User: The target is the bacterial pyrroloquinoline quinone biosynthesis peptide chaperone PqqD.

Target sequence: MSPASAAAVPRVAPKARLQWDDVRNRHVLLYPEGLVILNHTGAEILGVCDGVRSLAEIVATLEQRYGASGLEPDVCALLDGLAAKGLVLYGP

Starting nanobody, numbered sequentially: EVQLVESGGGLVQAGGSLRLSCAASGSISGVLNIGWYRQAPGKQRVVVASILALDVIGYSNSVKGRFTISRDNAKNTVYLQMNSLKPEDTAVYYCWLRNRGGEEYWGQGTQVTVSS

The predicted pose of the binder on its target:
Amino acid sequence: MSPASAAAVPRVAPKARLQWDDVRNRHVLLYPEGLVILNHTGAEILGVCDGVRSLAEIVATLEQRYGASGLEPDVCALLDGLAAKGLVLYGP
Amino acid sequence: EVQLVESGGGLVQAGGSLRLSCAASGSISGVLNIGWYRQAPGKQRVVVASILALDVIGYSNSVKGRFTISRDNAKNTVYLQMNSLKPEDTAVYYCWLRNRGGEEYWGQGTQVTVSS
């Protein structure tokens, strides 16, 4: 819902599956109506959306992994866009 | 406020190709989602293809491998290249966008008719 909610806990929706496509060497998020083609960054973000880590923890994990800062706007935009498609769910 | 204008629809034989364009009245570089829906006669409007943040791209099963979505942020335009067209692709195609605030904007639609 709100990109300012650092306490939100995202997870991949039960109908969707993160999967590696060996033929095309890329990650995909598969669901009954279609698929989402993920680049490396998108796959890394979804790979840490486990329904346990908060948005704040996810951003911190990725910033530490890449030695970067200021990732929250892009992480939030991707997750909100996927949530609008019903492919990511937020919890408390 | 964004206005969306589709173009490029028409009549084409099965196996043919069309390219749809959607011109936006404002910047598309920061949106949550932008893409295409279609509505066949008597059916509900369904998603065809979309571009999300970080250039993550989604396709419906019915078009994957045949359609390609792309965009040109400098021209504020999104495209749908439709190859290997089938009669089942006959529909009104709508450009659609969701901004960072969650507001949705729709074009008026362009007709695509695929004859056998």

Reply: All structures here are computed, and each verdict on binding is a prediction from the modeled interface, not a measurement.

User: What does Y59->R do in the binder's CDR2?

Reply: The predicted effect is strongly negative. Y59 pairs its backbone with target L35 and packs against target I37, while the arginine variant has no reliable placement. A flexible, charged side chain probably covers that hydrophobic strand residue less well than a ring.

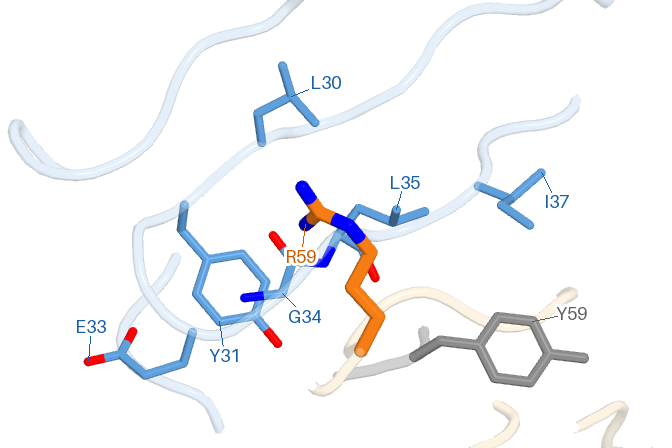
Y59->R overlaid on the baseline pose near target L35 and I37, with the old side chain gray, the new one orange and target residues blue. Here and below, any dashes link polar atoms that lie close in one sampled model; the discussion ignores those that don't recur across predictions.

User: And Y59->D/R98->S?

Reply: This pair is predicted to be very harmful, and the model cannot settle on a complex. Both side chains shrink, plausibly giving up Y59's packing on target I37 and that of CDR3's R98 on target A84. Their shares of the loss are unknown.

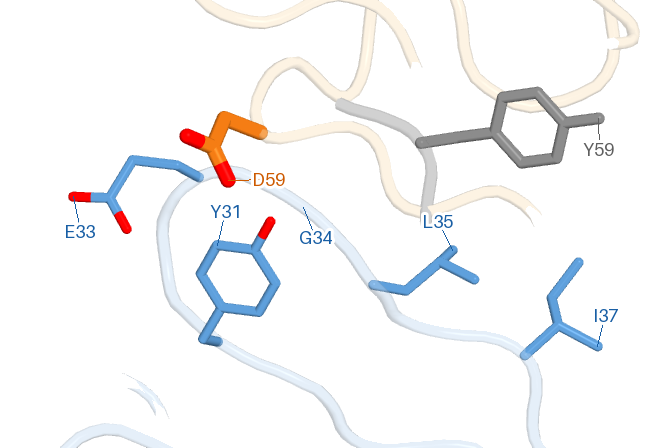
Y59->D overlaid on the baseline pose near target L35 and I37.

User: How about G58->Y/R98->F?

Reply: The predicted effect is sharply negative. G58 in CDR2 only grazes target L35 and V36, and R98 rests on target A84. The rings may crowd these spots, but the variant's placement is too uncertain to show it.

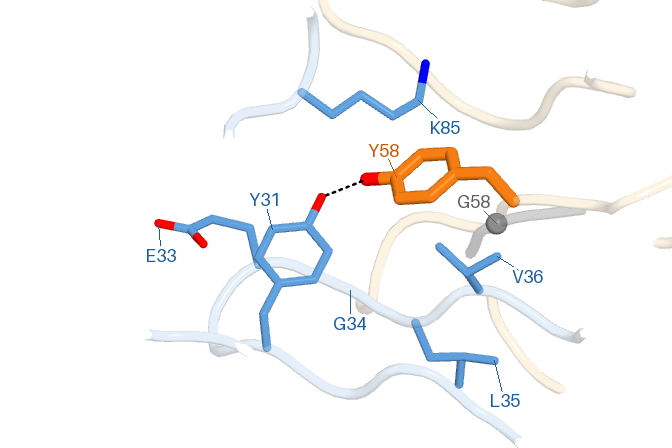
G58->Y near target Y31, L35, V36 and K85.

User: What happens with L52->M in CDR2?

Reply: It is predicted to be harmful. L52 sits against L78, G81, L82 and K85 on a target helix. Methionine keeps L82 and K85 and reaches the target's V36, but leaves L78 and G81. Both side chains are hydrophobic, so leucine's branched shape seems to matter.

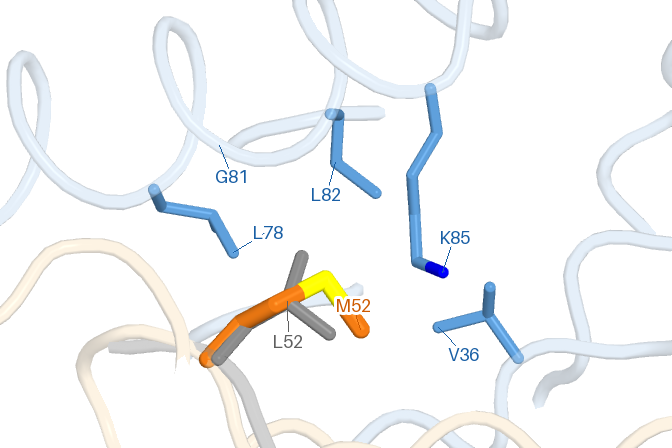
L52->M among target V36, L78, G81, L82 and K85.

User: And L52->I/A53->F?

Reply: The predicted effect is heavily negative, with no dependable binding geometry. Isoleucine branches closer to the backbone than leucine, and phenylalanine needs far more room than A53, which tucks against target A77 and L78. Either could spoil the fit to the helix.

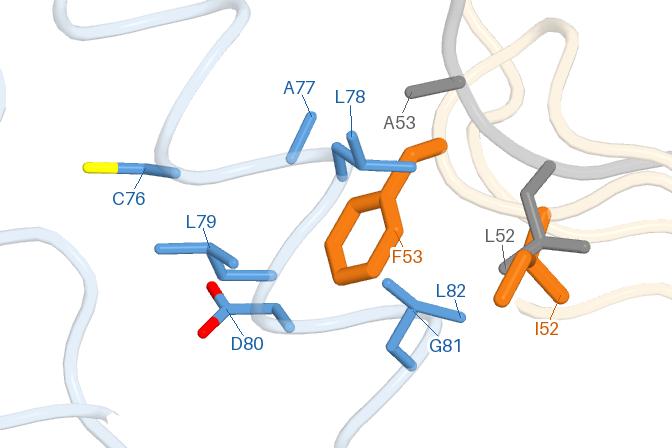
L52->I/A53->F overlaid on the baseline pose near target A77, L78, G81 and L82.

User: What about L52->Q/R100->F?

Reply: Together they are predicted to be very harmful, leaving the docking unresolved. R100 in CDR3 merely brushes target P73 and A77. Glutamine brings a polar amide to the hydrophobic patch around target L78 and L82, a plausible cost, though it is not tested alone.

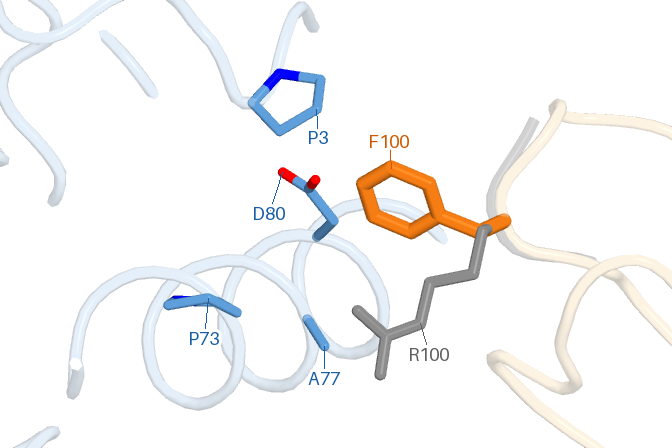
R100->F overlaid on the baseline pose near target P73, A77 and D80.

User: How does S50->Y/L52->D fare?

Reply: Its predicted effect is strongly negative, and no trustworthy complex emerges. Tyrosine replaces the CDR2 serine that hydrogen-bonds to target K85, while aspartate puts a charge where leucine meets target L78 and L82. Burying that charge would be costly, so this says little about tyrosine itself.

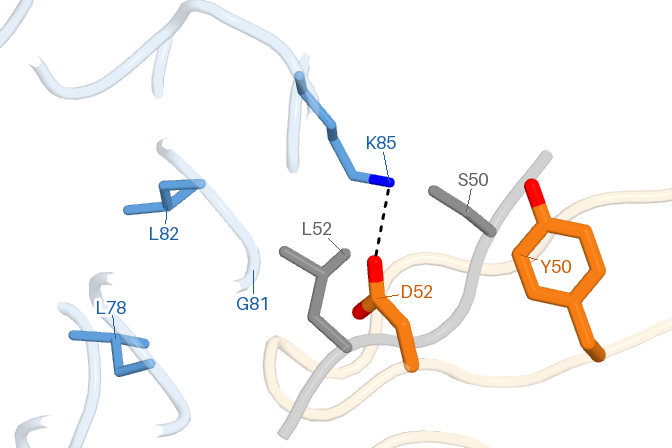
S50->Y/L52->D near target L78, G81, L82 and K85.

User: And S50->K/I57->T?

Reply: This variant is predicted to be very harmful, and its position on the target is uncertain. Lysine replaces a hydrogen-bond partner of target K85 with a like charge, which may repel it. Threonine could in principle keep I57's backbone bond to target I37, but its effect cannot be separated.

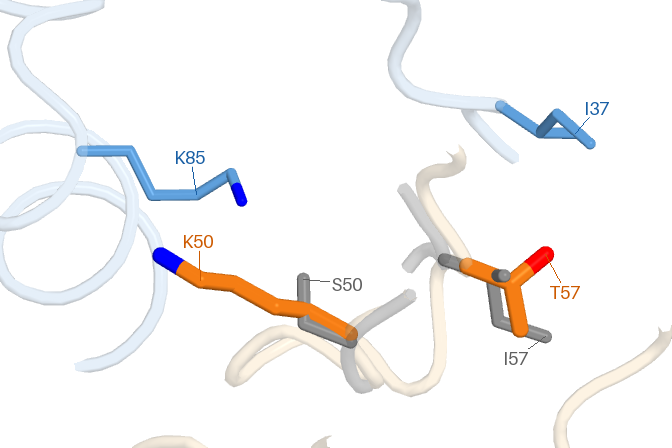
S50->K/I57->T overlaid on the baseline pose near target I37 and K85.

User: What does S50->W/E104->D do?

Reply: The predicted effect is positive, and this becomes the baseline. Position 50 trades its hydrogen bond to target K85 for packing against it, while binder L52 loses touch with that lysine. An indole ring can lie along a lysine's hydrocarbon stem, which may explain the gain. CDR3 position 104 makes no lasting target contact before or after, but neither mutation is isolated.

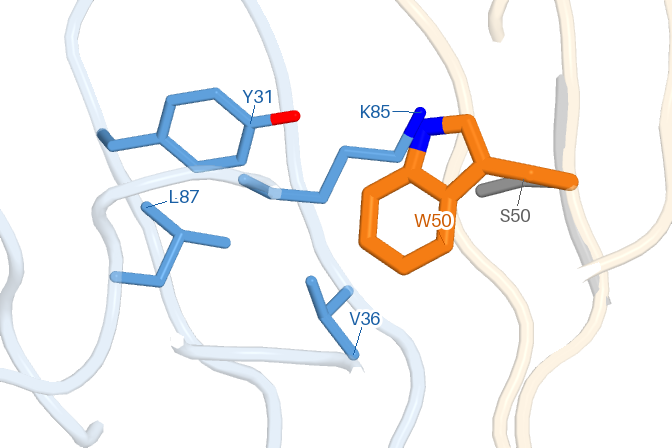
S50->W near target Y31, V36, K85 and L87.

User: What about I57->N in CDR2?

Reply: It is predicted to be harmful. The backbone hydrogen bond to target I37 survives, so the contacts do not explain the loss. Isoleucine's greater preference for a strand conformation is one possibility.

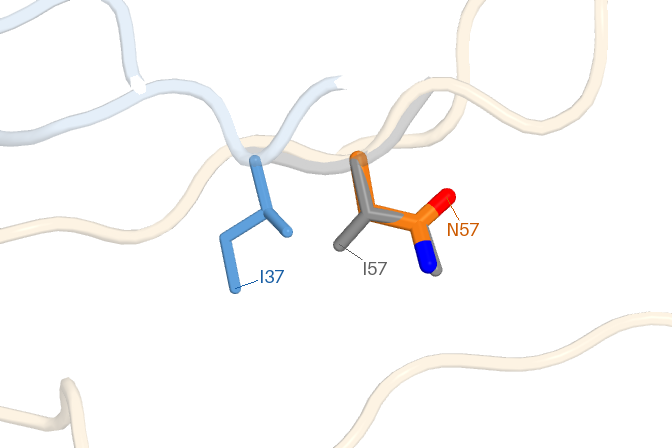
I57->N beside target I37.

User: And L54->H in the same loop?

Reply: Here the predicted effect is negative. Histidine keeps the backbone hydrogen bond to target N39 and the packing on target D74, but exchanges target L78 for T41. Losing a leucine-to-leucine contact probably costs more than the new contact returns.

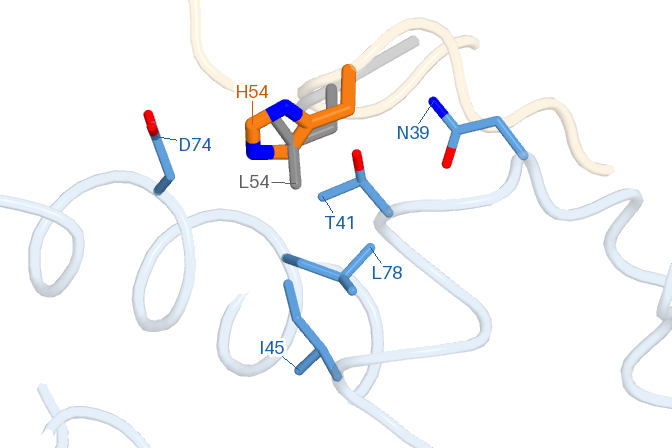
L54->H among target N39, T41, D74 and L78.

User: How does Y59->P come out?

Reply: Proline is predicted to be very harmful, with no credible docking. It lacks both the backbone NH used in strand pairing and the aromatic ring, so it likely disturbs the bond to target L35 and the packing on target I37.

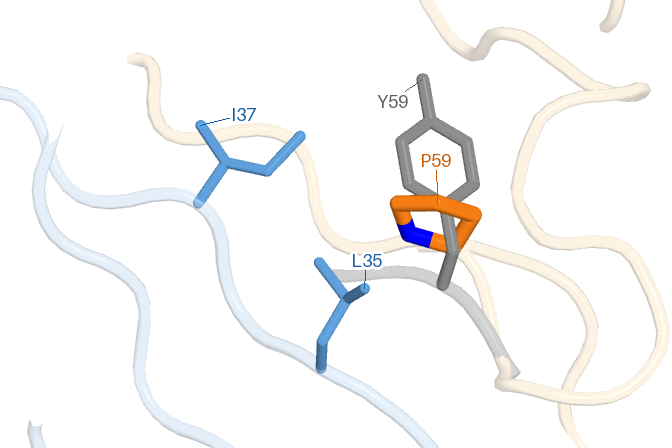
Y59->P overlaid on the baseline pose beside target L35 and I37.

User: What about W50->N/L54->I?

Reply: The predicted effect is severely negative, and the modeled arrangement is unreliable. Asparagine removes the ring lying against target K85, and isoleucine reshapes the side chain that meets target D74 and L78. Either change could be responsible.

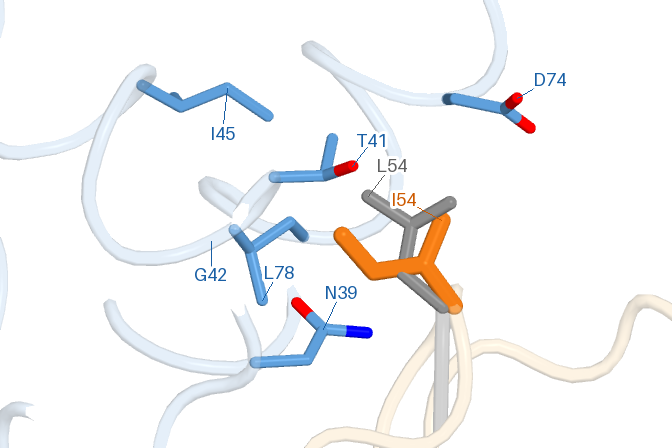
L54->I near target N39, T41, D74 and L78.

User: And L32->Q in CDR1?

Reply: This mutation is predicted to be helpful and joins the baseline. Leucine lies against target A77, D80 and G81, and glutamine keeps D80 and G81. A polar amide may suit the acidic D80's surroundings better, though no new hydrogen bond appears to account for the gain.

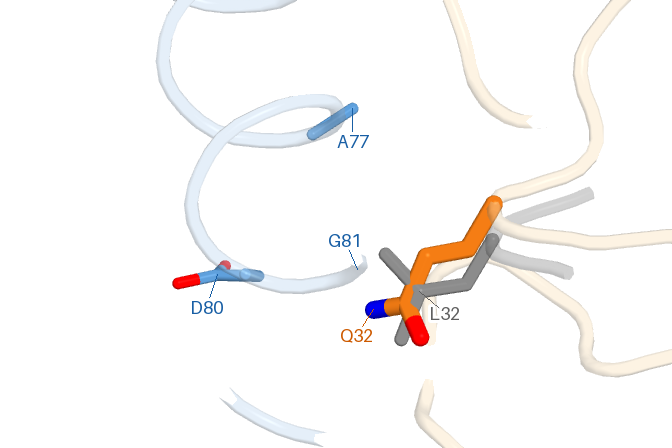
L32->Q beside target A77, D80 and G81.

User: What does G58->D/N99->R do?

Reply: The pair is predicted to be harmless, with about the same result, so the baseline stays. Where glycine hardly reaches the target, D58 hydrogen-bonds to its Y31, forms a salt bridge with its K85, and packs on both and on V36. Meanwhile binder W50 loses a contact it has with target V36 in the baseline, which may offset the gain. CDR3 position 99 has no persistent target contact either way.

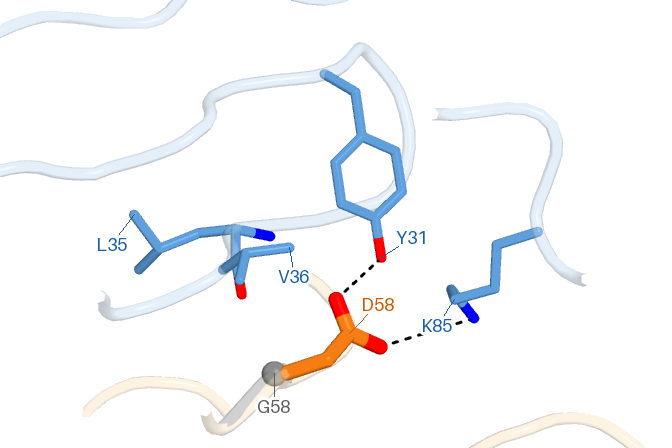
G58->D among target Y31, L35, V36 and K85.

User: And W50->S/G58->D?

Reply: The predicted effect is positive, making this the new baseline. D58 makes the same contacts with target Y31, V36 and K85, while serine gives up tryptophan's packing and restores the hydrogen bond to K85. Elsewhere, binder N33 regains its bond to the backbone of target G81, L52 its packing on target K85, and R98 its packing on target A84.

Tryptophan and aspartate may compete for the space around target V36 and K85, whereas serine leaves room. That remains an inference, since the previous variant also differs at position 99.

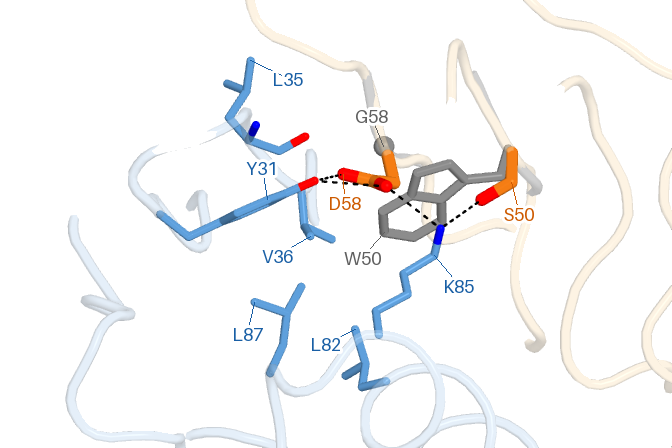
W50->S/G58->D near target Y31, V36 and K85.

User: How about L52->P/L54->I?

Reply: These are predicted to be very harmful, and the binder finds no well-defined seat. Both leucines normally touch target L78. Proline shortens one side chain and constrains the CDR2 backbone, while isoleucine shifts the other's branch point, so the loop may no longer match the helix.

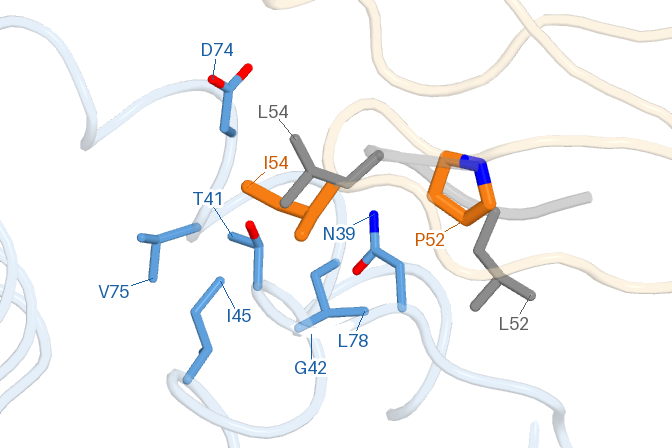
L52->P/L54->I near target N39, D74 and L78.

User: And L52->R/L54->T?

Reply: The predicted effect is strongly negative, again without a reliable complex. Arginine brings positive charge to a hydrophobic patch beside target K85, and threonine offers less nonpolar surface to target L78. Both are plausible liabilities.

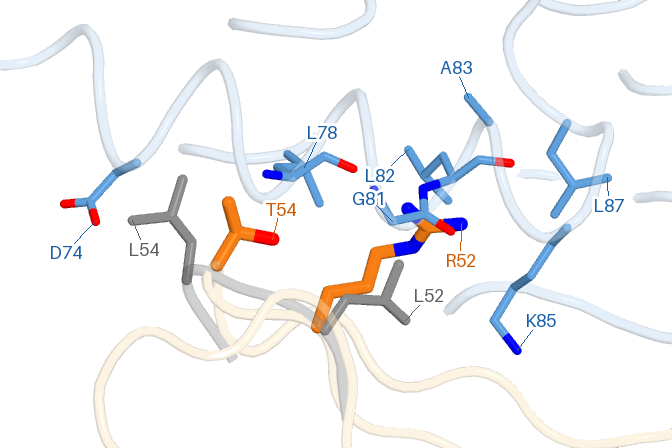
L52->R/L54->T overlaid on the baseline pose near target D74, L78, L82 and K85.

User: What happens with S50->R/A53->S?

Reply: This combination is predicted to be very harmful, with its orientation left in doubt. Arginine may repel target K85, which serine hydrogen-bonds to, and the new hydroxyl at 53 faces nonpolar target A77 and L78. The blame cannot be divided.

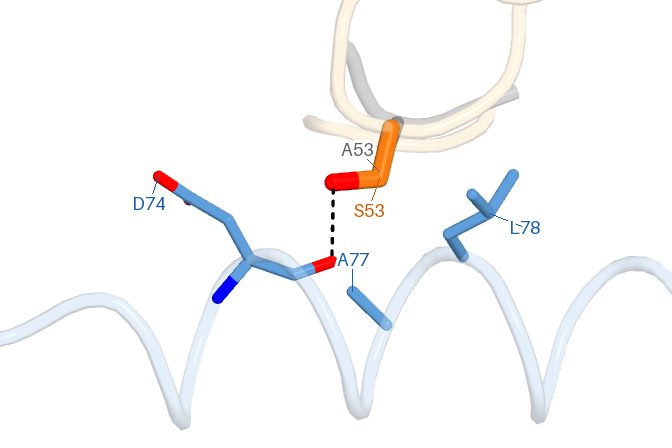
A53->S near target D74, A77 and L78.

User: Which design is best overall?

Reply: The baseline carrying L32->Q/G58->D/E104->D, with position 50 back to serine. It is predicted to bind far better than the start, and its interface is modeled with confidence. D104 is carried along without evidence that it helps on its own.

Final sequence: EVQLVESGGGLVQAGGSLRLSCAASGSISGVQNIGWYRQAPGKQRVVVASILALDVIDYSNSVKGRFTISRDNAKNTVYLQMNSLKPEDTAVYYCWLRNRGGEDYWGQGTQVTVSS

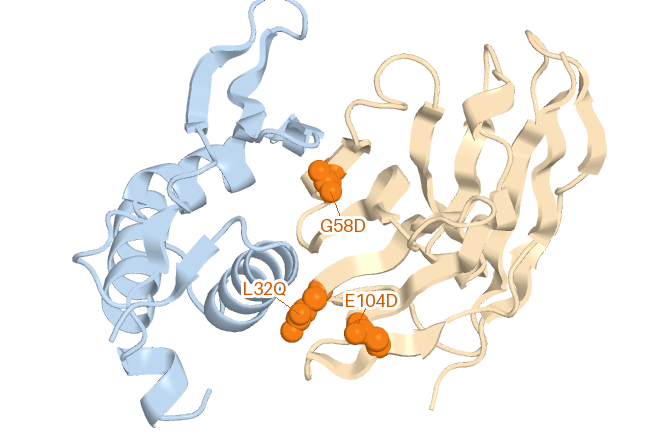
The final complex, with the target pale blue, the binder pale orange and side chains that differ from the start as orange spheres.

User: What does this target want from a binder?

Reply: The predictions favor a CDR2 that engages both a strand and a helix. Along the strand, binder I57 and Y59 pair their backbones with target I37 and L35, with tyrosine's ring covering I37. Framework N61 and K64 extend the contact over target P32, E33 and L35. On the helix, the favored fit is leucine at binder 52 and 54 with a small alanine between them, joining V56 around target L78.

Around target K85 and Y31, the predictions favor aspartate at binder 58 together with serine at 50. Tryptophan at 50 appears in a favorable variant with G58, but seems to combine less well with D58. Near target D80, polar glutamine at binder 32 is preferred to leucine, with N33 and R98 supporting the helix contact.

They disfavor arginine or proline at 59, asparagine at 57, and even methionine at 52 or histidine at 54. Positive charge at 50, polar residues at 52 and bulky rings at 53 or 58 also look worth avoiding, although that evidence comes only from paired mutations.